Client: The target is dihydrodipicolinate synthetase from Micrococcales, with this sequence: MLPVLSLPLDEEWQIDSLALRREIDWLLELGCDGVVIGMVSEILRLDLAERERFAELVVSEVGGRGATVIAVSAESTPGATRLATHAARIGATAVMANAPITSLADPASLESHFVAIAEASGALPVVVQDASGYVGRPLSMRLMLRLLDEFGPDKAQFKPEAIPLGPRVSELIETSGGRARVFEGSGGLALVESARRGAVGTMPGSDVAWAIVAMWRALRAGDLVRADEVGAGVAALLSHVSALDRYIAVEKHLLVEQGVFTSARRFGPGMAGLDPITKEETVRLMQRLQRIVGRTDQWKPAADVEGVHR

The starting minibinder is: GPLLREFEEATRERERAARPLRNAVPNGDDVSPEEQERIARVFRRALANLMDADFALRHGEGDREEYRR

Consultant: All the structures and binding outcomes here are computed predictions, and none is an experimental measurement.

Client: The first design combines R14N and E37K. The binder's Arg14 hydrogen-bonds to the target backbone at Ser239 and Val241, and its Glu37 lies against the target's like-charged Asp228. What happens?

Consultant: Predicted binding is weaker, so the start remains the working design. The variant has no reliable pose. Asparagine may be too short to replace arginine's hydrogen bonds, but the effects of the two mutations cannot be separated.

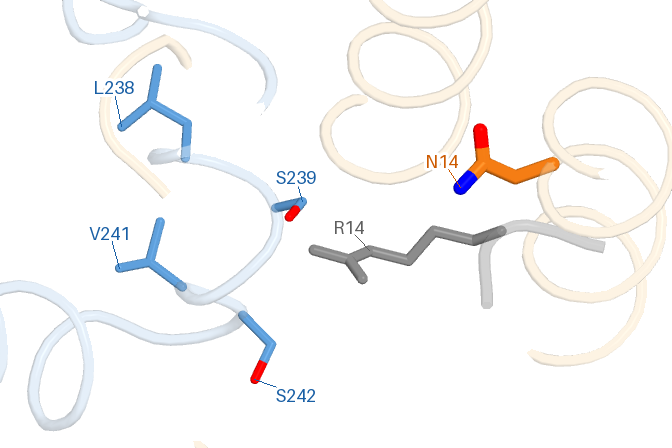
R14N is shown near target Leu238, Ser239, Val241 and Ser242, with the old side chain gray, the new one orange and the target's residues blue. Dashes in these pictures mark polar contacts in a single prediction; the text follows the consensus of the predictions, so the two can differ.

Client: What about E37Y alone, replacing that second-helix glutamate beside the target's Asp228?

Consultant: The calculation disfavors it, and Glu37 stays. With no dependable placement to inspect, I can only infer that removing the repelling charge is not enough, and that a bulky ring may fit poorly here.

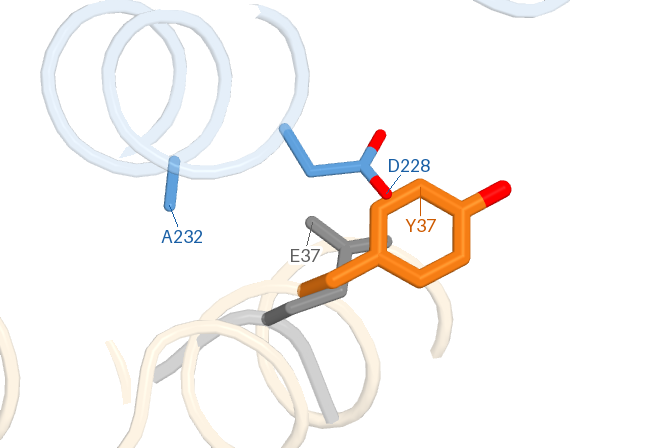
E37Y is shown with target Asp228 and Ala232.

Client: N27D changes a binder loop residue that has no lasting contact with the target. Does it matter?

Consultant: It is predicted to weaken binding and is dropped. The mutation adds a negative charge with little change of shape, but the resulting pose is uncertain, and the contacts do not explain the loss.

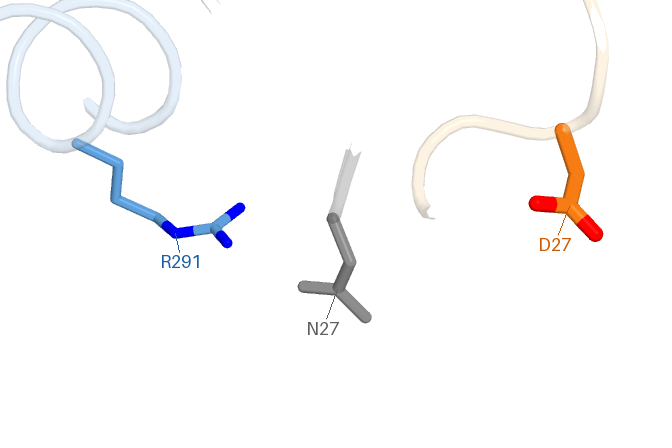
N27D is overlaid on the working design's pose, with target Arg291.

Client: How does L47N fare? Leu47, on the binder's second helix, only grazes the target's Leu189.

Consultant: Predicted binding is much stronger, and this becomes the working design. Asn47 rests against Leu189, as does the binder's Phe43 now, while Arg14 gains a hydrogen bond to the target backbone at Leu238. The smaller, polar side chain may let the neighboring helices settle more closely onto the target.

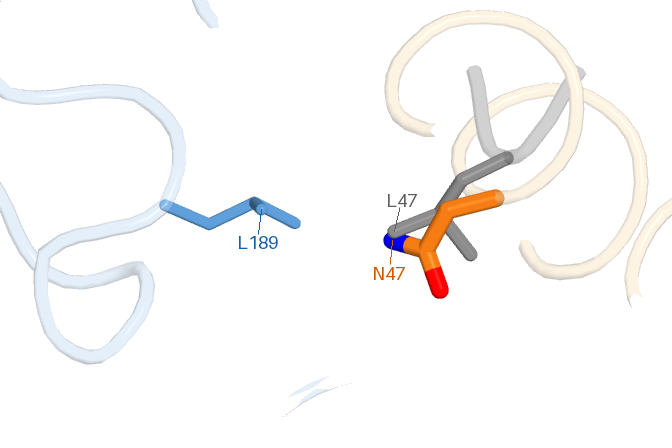
L47N is shown beside target Leu189.

Client: Next is Y67W, on the third helix. Tyr67 lies against the target's Pro138, Ala162 and Ile163, and hydrogen-bonds to the Ile163 backbone.

Consultant: Predicted binding is essentially unchanged, so the working design keeps tyrosine. Tryptophan preserves the packing and also reaches the target's Arg168, but loses the hydrogen bond. These changes may offset each other, suggesting that either ring can cover this patch.

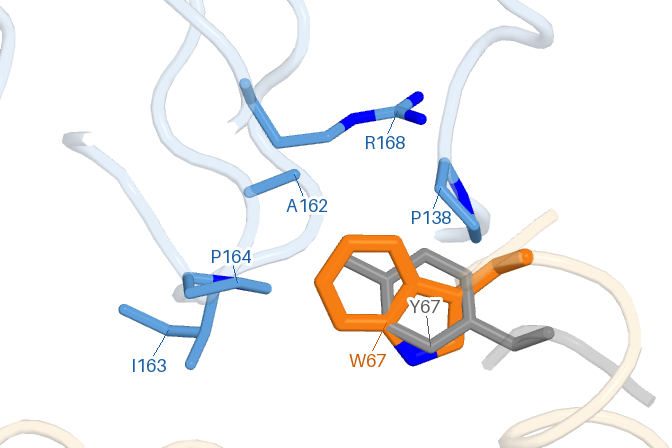
Y67W is shown among target Pro138, Ala162, Ile163, Pro164 and Arg168.

Client: And R58E? The binder's Arg58, on the second helix, hydrogen-bonds to the backbone of the target's Ser132.

Consultant: This is strongly disfavored by the calculation, which finds no convincing pose, so Arg58 stays. Arginine can donate hydrogen bonds to backbone carbonyl oxygens and glutamate cannot, so the mutation probably removes an anchor on this target loop.

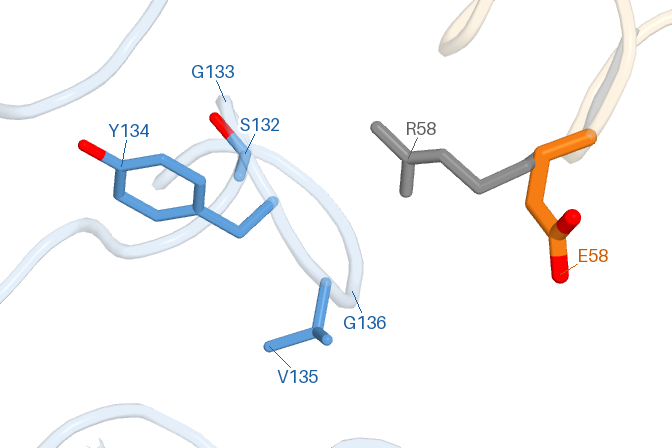
R58E is overlaid on the working design's pose, beside target residues Ser132 through Gly136.

Client: P26L replaces a proline in the binder's first helix that touches the target's Arg288 and Ile292. What follows?

Consultant: The mutation is predicted to strengthen binding and joins L47N in the working design. Leu26 sits against the target's Glu281, Arg284 and Leu285, and the binder's Val25 now meets the target's Gly233 and Ala236. The binder's Arg22 gains a salt bridge to Glu281 while giving up hydrogen bonds to the target's His240, Arg284 and Arg288. Leucine offers more nonpolar surface and frees the backbone from proline's ring, which plausibly lets this stretch seat better.

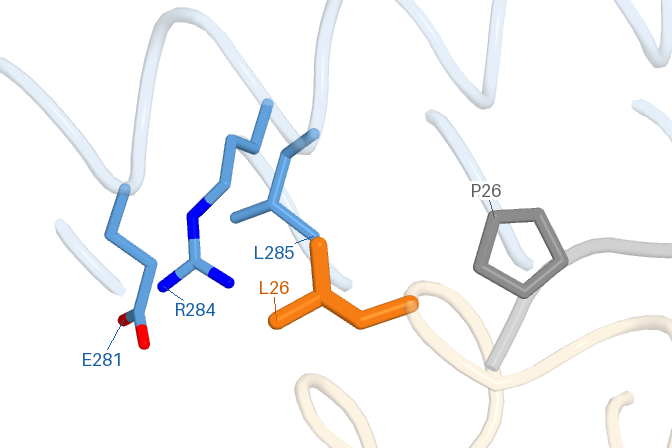
P26L is shown with target Glu281, Arg284 and Leu285, the earlier binder overlaid on the new pose.

Client: What does R22F do? Besides that salt bridge, Arg22 hydrogen-bonds to the backbone and side chain of the target's Ser239, and leans on Ser239 and His240.

Consultant: It makes predicted binding much weaker and is set aside. No trustworthy pose emerges. Phenylalanine has neither a charge nor a side-chain hydrogen-bond donor, so the likely cause is the loss of those polar contacts.

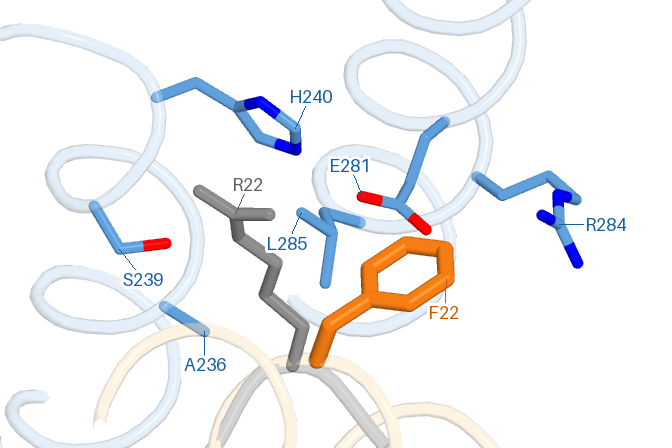
R22F is overlaid on the working design's pose, near target Ser239, His240 and Glu281.

Client: Next door, the binder's Leu21 rests on the target's Ala235 and Ala236. How about L21F?

Consultant: The calculation disfavors it heavily, and leucine is retained. The binder cannot be placed with confidence. Those alanines make a shallow nonpolar surface on a target helix, and I suspect a larger, rigid ring does not fit between that helix and the binder.

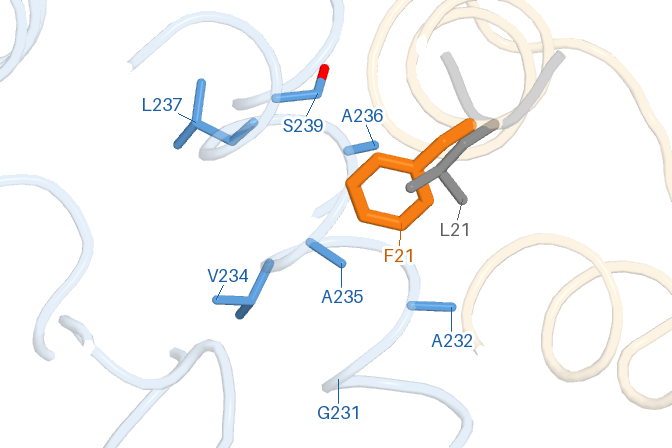
L21F is overlaid on the working design's pose, near target Ala232, Ala235, Ala236 and Ser239.

Client: Another design pairs E37V with L50W, both on the second helix. Glu37 still sits against the target's Asp228, while Leu50 makes no consistent target contact.

Consultant: The pair is favored by the calculation, and both mutations enter the working design. Val37 touches the target's Asp228 and Glu229, and Trp50 reaches its Ser242. Meanwhile, the binder's Arg22 loses its salt bridge to Glu281, and Asn47 loses its packing against Leu189. Valine may relieve charge repulsion without tyrosine's bulk, and tryptophan may add useful surface, but neither can be credited alone.

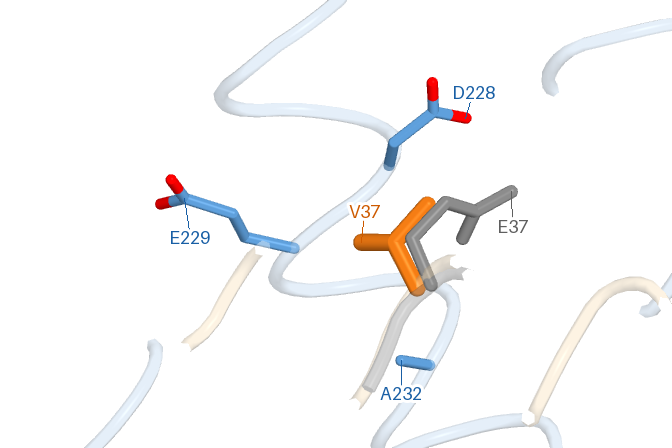
E37V is shown with target Asp228, Glu229 and Ala232.

Client: How does R22F fare in this background? Arg22 now lacks the salt bridge, but hydrogen-bonds to the target's Ser239 and lies against Ser239, His240 and Leu285.

Consultant: Predicted binding is again far weaker, with no reliable pose, so Arg22 remains. Because the penalty appears with or without the salt bridge, the hydrogen bonds to Ser239, or arginine's flexible fit there, look like the more important feature.

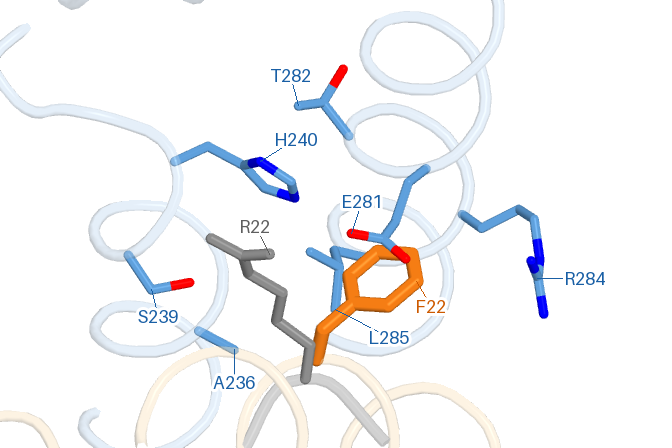
R22F is overlaid on the working design's pose, near target Ser239, His240 and Leu285.

Client: What about A18T together with V37N? Ala18, on the binder's first helix, just brushes the target's Ser239, and Val37 contacts its Asp228 and Glu229.

Consultant: Together they are predicted to weaken binding greatly, and neither is kept. Thr18 still only brushes Ser239, but the binder's Arg22 no longer packs against that serine. Asn37 touches and hydrogen-bonds to Asp228 while losing Glu229. The branched threonine might disturb Arg22, or asparagine might pack less well than valine. Either way, a new hydrogen bond does not guarantee a better prediction.

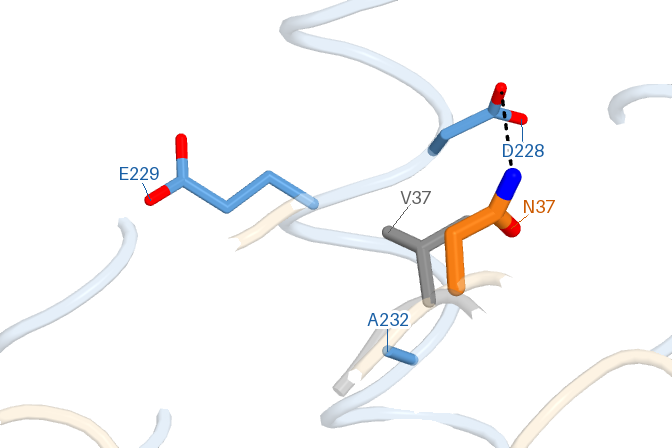
V37N is shown with target Asp228, Glu229 and Ala232.

Client: And F43P? Phe43, within the binder's second helix, lies against the target's Ser239.

Consultant: The calculation strongly disfavors it, so Phe43 stays. The variant's position on the target is unresolved. Proline removes the aromatic surface and lacks the backbone hydrogen that helps hold a helix together, so it may damage both the contact and the fold.

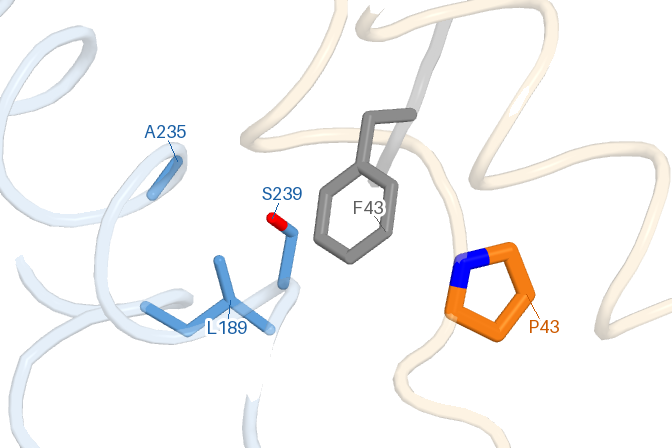
F43P is overlaid on the working design's pose, with target Leu189, Ala235 and Ser239.

Client: What does L21F do in the current working design, where Leu21 still rests on the target's Ala235 and Ala236?

Consultant: Once more, predicted binding is much weaker and no dependable pose appears, so leucine stays. The same result in both backgrounds supports the inference that space here is limited.

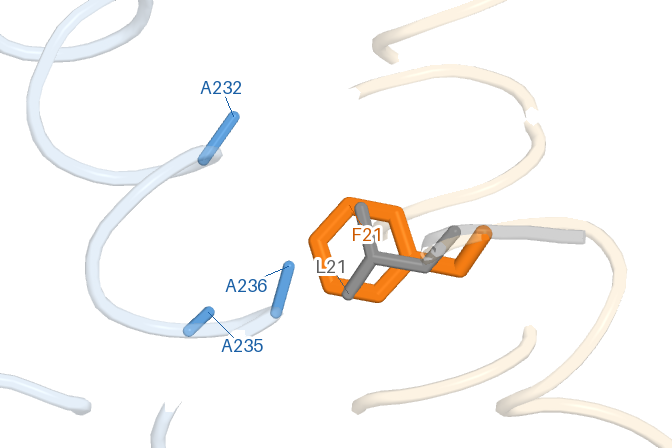
L21F is shown with target Ala232, Ala235 and Ala236.

Client: Which design ranks best overall?

Consultant: The one carrying P26L, E37V, L47N and L50W. Its predicted binding is much stronger than the start's, and its interface is modelled with confidence. Its sequence is: GPLLREFEEATRERERAARPLRNAVLNGDDVSPEEQVRIARVFRRANANWMDADFALRHGEGDREEYRR

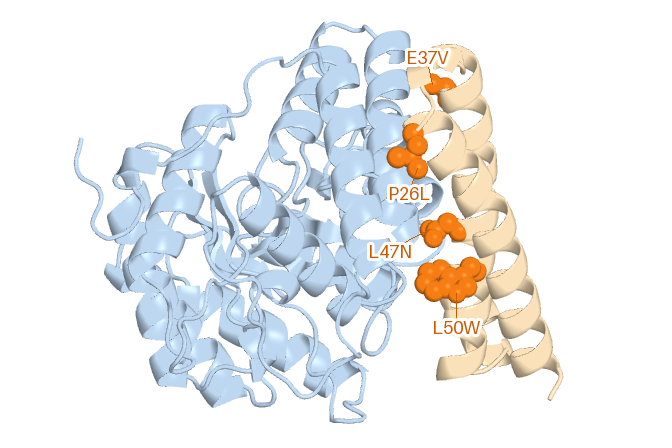
The whole final complex is shown with the target pale blue, the binder pale orange and the side chains that differ from the start as orange spheres.

Client: What does this target want from a binder?

Consultant: The predictions favor long hydrogen-bond donors that reach the target's backbone: binder Arg14 and Arg22 around target Ser239, and binder Arg58 at target Ser132 and Gly136. The evidence is clearest for Arg22 and Arg58, since Arg14 changes only in a pair. The binder's Arg44 makes similar bonds to target Leu189 and Gly231, though no mutation tests it.

They also favor packing residues sized to their sites. On the binder, that means leucine at 21 over the target's alanines, leucine at 26 against the target helix bearing Leu285, phenylalanine at 43, and tyrosine or tryptophan at 67. Asparagine is much preferred to leucine at 47, although the final contacts do not show why, and Val37 and Trp50 are favored as a pair.

The predictions argue against phenylalanine at binder positions 21 or 22, an acidic residue at 27 or 58, tyrosine at 37 and proline at 43, as well as the combinations of R14N with E37K and A18T with V37N.